User: The target is a cold shock domain-containing protein from a Chloroflexota bacterium.

Target sequence: MAQGTISKLTDRGFGFIKQEDGTELFFHRSQVDGDAFDSLTQGQSVTYEKGMGQRSGKEEAQKVSPS

Starting minibinder: QTYTLKSAVIVYFPDDDIYLAYFDFEDENGKEITVPVVVDLREEDENGYYKVYETNEAIIKSAKGRAVVKDGKKMLRITIEVNGKYEKVYEEMQ

Reply: All structures and outcomes here are computed predictions, with no experiments behind them.

User: The first round combines Y22Q, P36E and Y53H. Binder Tyr22 touches target Ser56 and Lys58 and hydrogen-bonds to Glu60. Binder Pro36 meets target Phe16 and Glu24, while binder Tyr53 covers target Lys8, Thr10, Phe14 and Phe16. Is predicted binding tighter or looser?

Reply: Far looser in the prediction, so the start remains the working design. No reliable binding pose emerges. Putting more polar side chains against these partly aromatic surfaces may be costly, but no single substitution can be blamed.

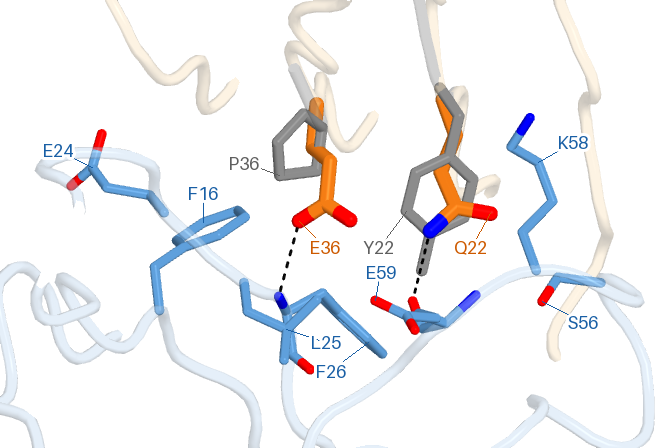
Y22Q and P36E, with old side chains gray, new ones orange, and target residues including Phe16, Phe26 and Lys58 blue. Each close-up shows one of several predicted models, with close polar atoms joined by dashes; only those that persist from model to model count as bonds in the text.

User: Binder Asp24, on strand 2, forms a salt bridge with target Lys58. Does D24N send predicted binding up, down or nowhere?

Reply: Sharply down in the model, and it is not kept. Asn24 only grazes target Lys58, and the binder loses hydrogen bonds to target Arg12 and Glu60 while gaining others to Arg55 and Glu59. Asparagine is about the size of aspartate, so the missing negative charge is the likely cause.

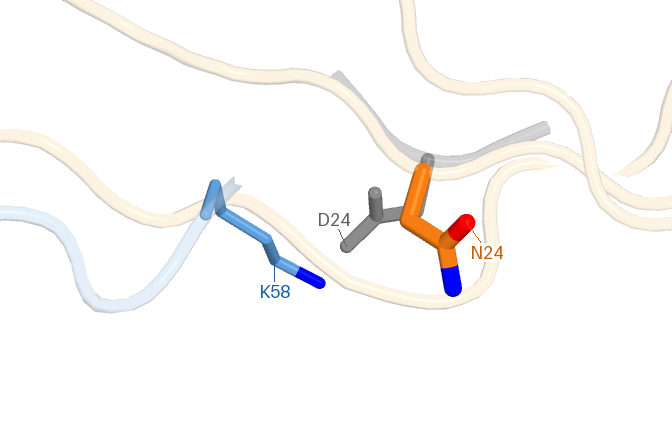
D24N beside target Lys58.

User: Binder loop residue Glu54 only brushes target Lys8. Should E54K be considered a downgrade?

Reply: No, it is a predicted upgrade and joins the working design. Lys54 also just brushes target Lys8, and binder Pro36 loses contact with target Glu24. The contacts do not explain the gain.

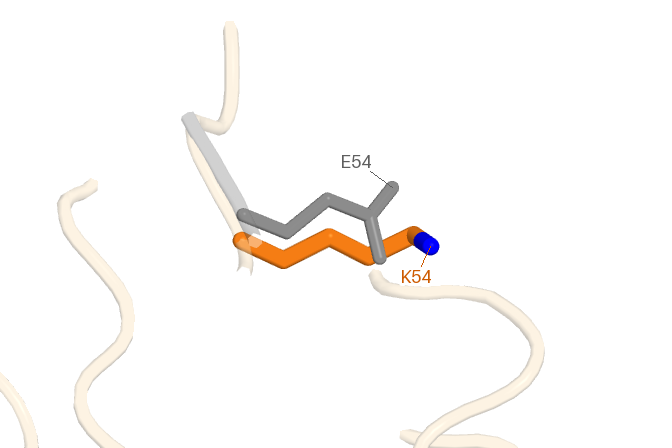
E54K, with no target residue near enough to draw.

User: Binder Phe13 rests against target Phe26, His28 and Arg55, while binder Glu57 has no lasting contact. How do F13Y and E57S affect the favorability of binding?

Reply: It is predicted to be about the same, and neither is kept. Tyr13 retains only target Arg55, and Ser57 skims target Glu24. Swapping one aromatic ring for another seems tolerable here.

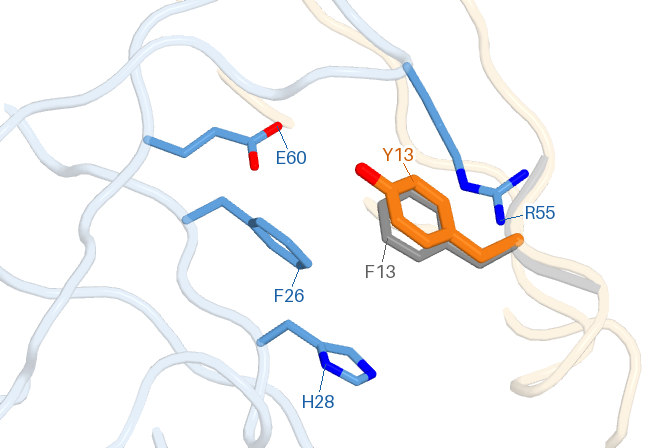
F13Y among target Phe26, His28, Arg55 and Glu60.

User: Binder Lys6, on strand 1, makes no consistent target contact. Would dropping K6I mean missing a better binder?

Reply: No, expected binding is about the same, so Lys6 stays. Ile6 does not engage the target either, which probably explains the indifference.

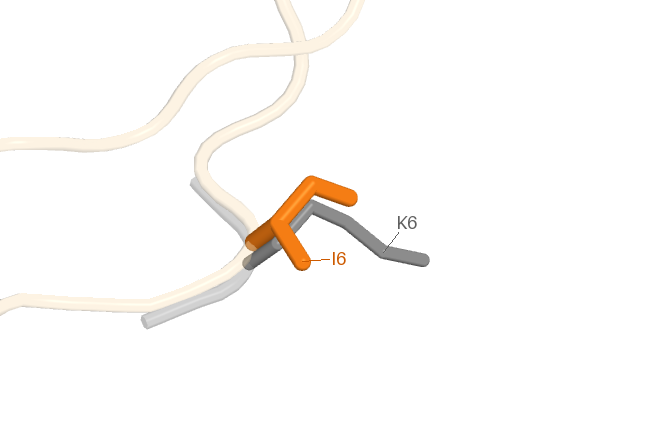
K6I, with no target residue within drawing range.

User: Binder Asp16 has a backbone hydrogen bond with target Arg12 and also bonds to His28. Binder Asp17 grazes that arginine, and binder Arg42 lies against it despite their like charges. Do D16Y, D17E and R42L gain or lose affinity?

Reply: They lose a great deal of predicted affinity and are discarded. Tyr16 keeps both bonds and leans on target His28, Glu17 adds a backbone bond to target Arg12, and Leu42 touches it without repulsion. However, binder Phe13 loses target Phe26 and His28. That may outweigh the local gains, though the responsible substitution is unclear.

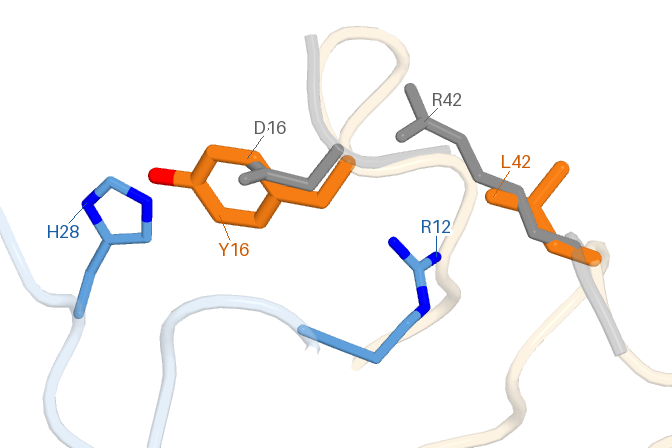
D16Y and R42L near target Arg12 and His28.

User: Binder Pro36, on strand 3, now sits against target Phe16. Is the P36M variant tighter or looser than the working design?

Reply: Much looser, by prediction, so proline stays. Met36 reaches target Phe16, Glu24, Leu25 and Phe26, but binder Phe13 loses target His28 and binder Asp16 loses its backbone bond to target Arg12. The longer side chain may shift the whole fit, gaining contacts locally at a cost elsewhere.

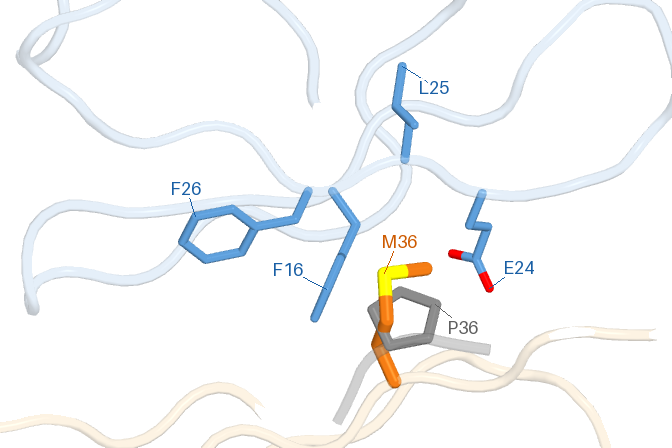
P36M with target Phe16, Glu24, Leu25 and Phe26.

User: F13Y and D24K change the binder ring that meets target Phe26, His28 and Arg55, and the acid paired with target Lys58. Up, down or flat?

Reply: Predicted binding goes far down, and neither is kept. Tyr13 trades its packing for a hydrogen bond to target Glu60, while Lys24 puts a positive charge beside target Lys58. Since F13Y was tolerated earlier and D24N alone was damaging, the charge reversal is the likelier cause.

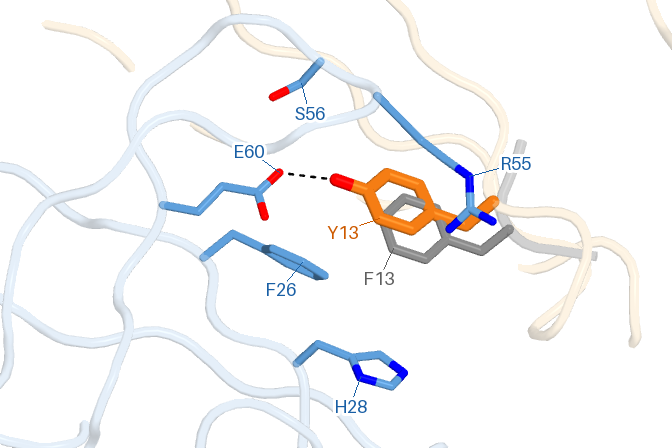
F13Y with target Phe26, His28, Arg55, Ser56 and Glu60.

User: Binder Asp40, on strand 3, lies against target Arg12 and forms a salt bridge with it. Is D40G a downgrade?

Reply: Yes, a predicted downgrade, so Asp40 stays. Gly40 hardly reaches the arginine. Binder Glu43 takes over the salt bridge but apparently cannot compensate fully, and glycine may also make the strand less stable.

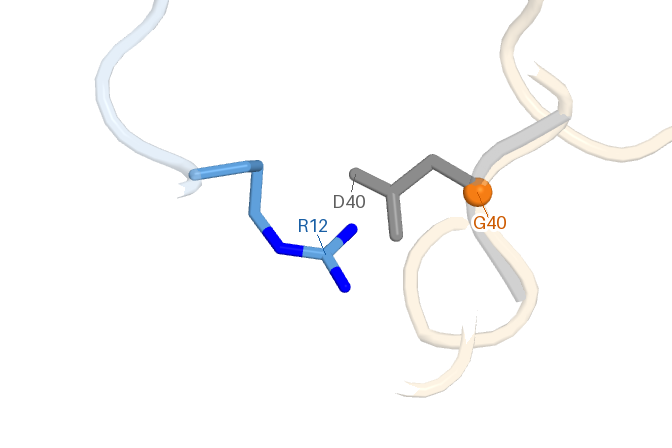
D40G beside target Arg12.

User: On binder strand 2, Asp17 grazes target Arg12, Leu20 touches target Phe26, and Tyr22 meets target Ser56, Lys58 and Glu60. What do D17K, L20K and Y22W do to the favorability of binding?

Reply: It goes down in the model, leaving the working design unchanged. Lys17 has no stable contact, while Lys20 keeps target Phe26 and forms a salt bridge with Glu60. Trp22 retains the tyrosine's packing but lacks its hydrogen bond to target Glu60, and binder Phe13 loses target Phe26 and His28. Either loss could contribute.

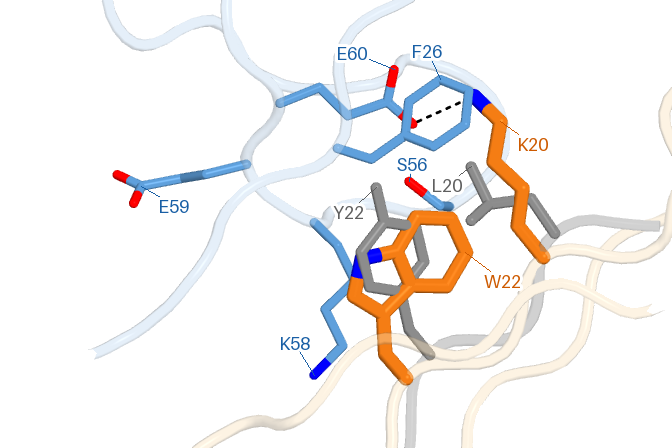
Y22W and L20K near target Phe26, Ser56, Lys58 and Glu60.

User: Y22F removes the binder hydroxyl bonded to target Glu60, and V38A shortens a strand 3 residue resting on target Phe14 and Phe26. Would skipping this pair mean missing a better binder?

Reply: No, predicted binding declines, so both are dropped. Phe22 keeps the packing without the bond, Ala38 reaches only target Phe14, and binder Phe13 again loses target Phe26 and His28. The missing bond and thinner cover over the target's aromatic rings are both plausible causes.

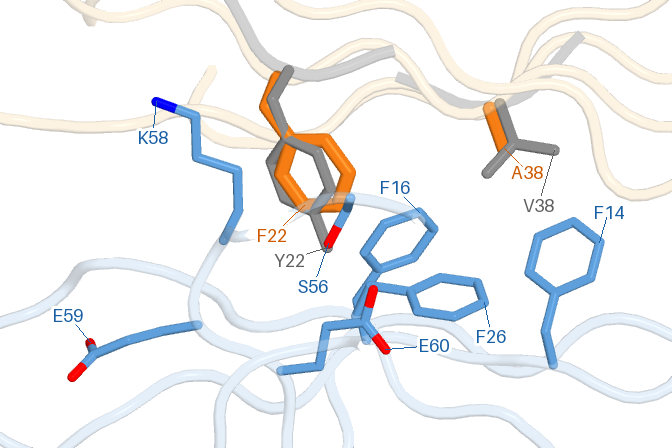
Y22F and V38A with target residues including Phe14, Phe26 and Glu60.

User: F13D replaces the binder's strand 1 ring that lies against target Phe26, His28 and Arg55. Is affinity gained or lost?

Reply: Predicted affinity falls, so it is not kept. Asp13 barely reaches target Arg55, binder Ile18 loses target Phe14, and binder Asp16 loses its backbone bond to target Arg12. A short acid probably cannot replace the ring's broad surface, despite new polar contacts elsewhere.

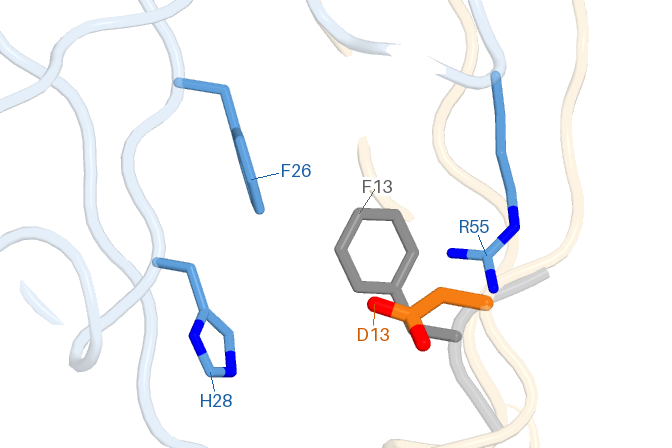
F13D near target Phe26, His28 and Arg55.

User: Binder Phe13 meets target Phe26, His28 and Arg55, binder Ile18 touches target Phe14, and binder Arg42 adjoins target Arg12. Do F13Y, I18F and R42K make binding tighter or looser?

Reply: Tighter in the prediction, and all three enter the working design. Tyr13 keeps the same partners, Phe18 spans target Phe14 and Phe26, and Lys42 touches target Arg12 without bringing the charges as close. Broader aromatic packing and reduced repulsion may both help, but their contributions are not separated.

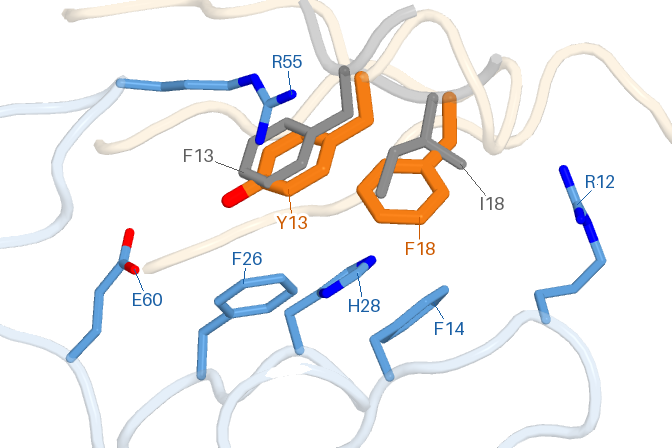
F13Y and I18F with target residues including Phe14, Phe26, His28 and Arg55.

User: Binder Tyr22 contacts target Ser56, Lys58 and Glu60, hydrogen-bonding to the last, while binder Glu57 has no regular partner. With Y22H and E57S, is binding up, down or flat?

Reply: Up, as modelled, and both are carried forward. His22 keeps target Lys58 and the Glu60 bond, binder Val9 picks up target Ser56, and Ser57 skims target Glu24. A smaller ring that still hydrogen-bonds may fit better, though Y22H is not tested alone.

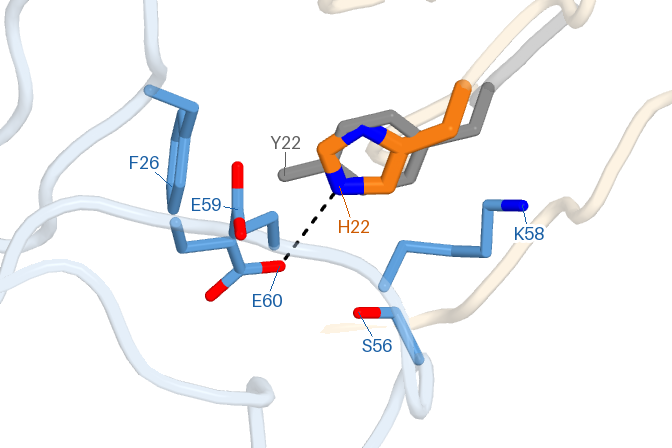
Y22H among target Phe26, Ser56, Lys58, Glu59 and Glu60.

User: Binder Tyr12, on strand 1, makes only glancing contact with target Arg55. Does Y12Q count as a downgrade?

Reply: No, the prediction is essentially a lateral move, and Tyr12 stays. Gln12 is just as peripheral, suggesting this side chain matters little. A new backbone bond between binder Asp17 and target Arg12 brings no evident benefit.

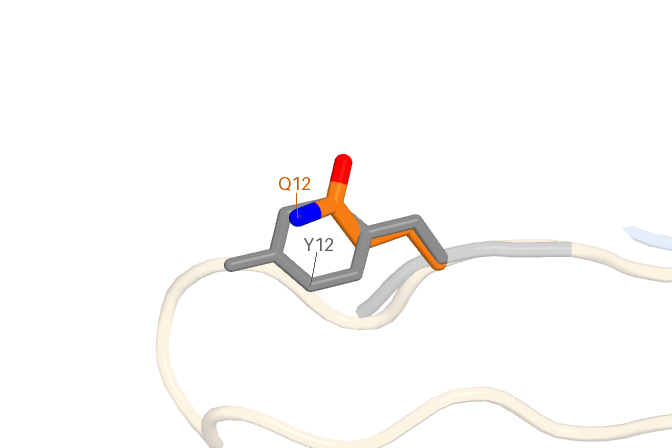
Y12Q, with no target residue close enough to show.

User: Binder Leu20 rests on target Phe26, and binder Asp24 pairs with target Lys58. How do L20A and D24E affect the favorability of binding?

Reply: It is predicted to go down, so neither is kept. Ala20 still touches target Phe26, and the new glutamate preserves the salt bridge, so the contacts offer no clear explanation. Alanine may bury less surface, or the longer acid may fit less well.

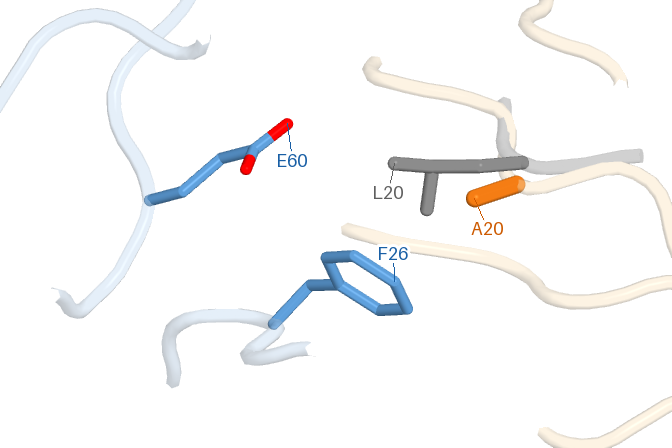
L20A near target Phe26 and Glu60.

User: L20Y and H22E alter the binder leucine on target Phe26 and the histidine that touches target Lys58 and bonds to Glu60. Would leaving them out mean missing a better binder?

Reply: No, expected binding declines steeply, and both are left out. Tyr20 reaches target Phe26 and Ser56, but Glu22 keeps only target Lys58, and binder Asn56 loses a backbone bond to target Glu24. Replacing target Glu60's hydrogen-bond partner with another acid is probably unfavorable, although the tyrosine's bulk could also contribute.

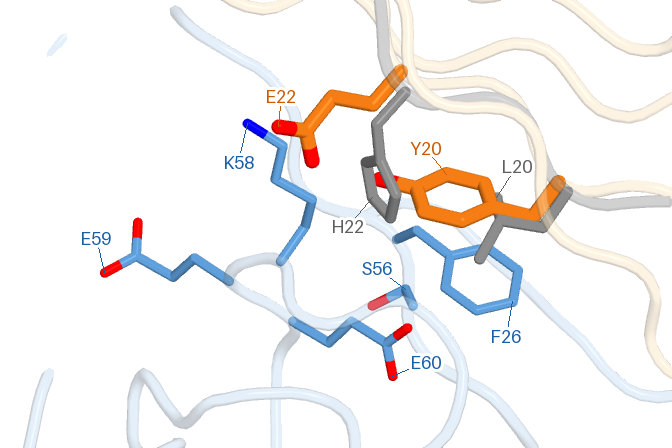
H22E and L20Y with target Phe26, Ser56, Lys58, Glu59 and Glu60.

User: Binder Ala8 and Gly65 have no persistent target contacts, and binder Lys54 grazes target Lys8 and Phe16. Do A8K, K54I and G65A gain or lose affinity?

Reply: Neither, according to the prediction, so the working design stands. The binder's new Lys8 and Ala65 remain uninvolved, and Ile54 grazes the same residues. Their peripheral positions probably explain the tolerance.

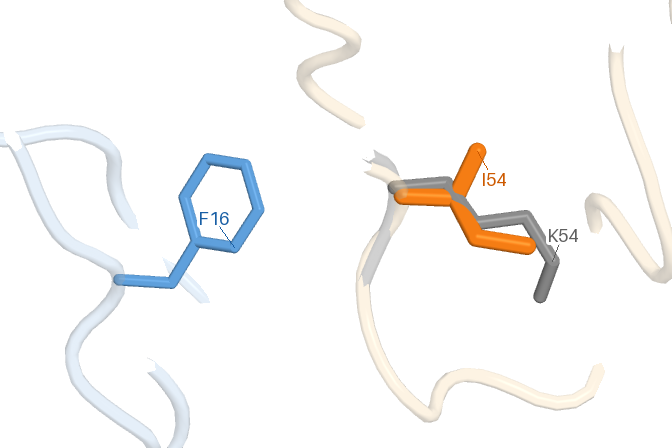
K54I beside target Phe16.

User: Which design is best overall?

Reply: The one carrying F13Y, I18F, Y22H, R42K, E54K and E57S. It has a confidently modelled interface and is predicted to bind far better than the start.

Final sequence: QTYTLKSAVIVYYPDDDFYLAHFDFEDENGKEITVPVVVDLKEEDENGYYKVYKTNSAIIKSAKGRAVVKDGKKMLRITIEVNGKYEKVYEEMQ

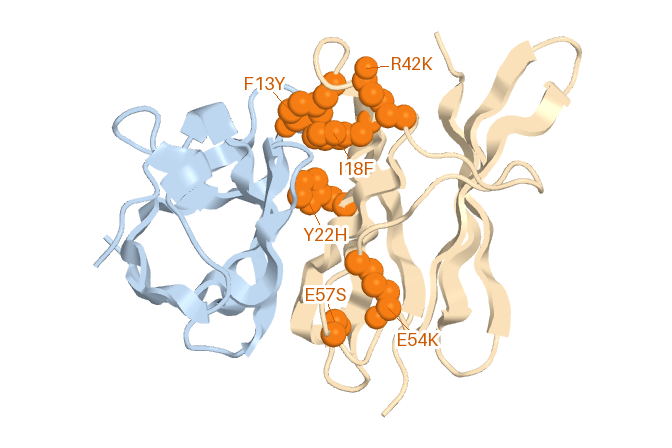
The final complex, with the target pale blue, the binder pale orange and side chains that differ from the start as orange spheres.

User: What does this target want from a binder?

Reply: The predictions favor close-fitting nonpolar cover over target Phe14, Phe16 and Phe26. The binder supplies it through the aromatic rings of Tyr13, Phe18 and Tyr53, together with Leu20, Val38 and the compact Pro36. Alongside, binder Val9 and Val11 rest on the target stretch from Arg55 to Lys58.

Around that patch, they favor matched polar partners: binder Asp24 for target Lys58, binder Asp40 for target Arg12, binder Asp16 for target Arg12 and His28, and a hydrogen-bonding ring such as binder His22 for target Glu60.

They argue against removing the binder's acids at 24 or 40, replacing the ring at 13 with an acid, or putting a long side chain at 36. Shrinking positions 20 or 38 and losing the hydrogen bond at 22 also look unfavorable, though that evidence comes only from combined substitutions.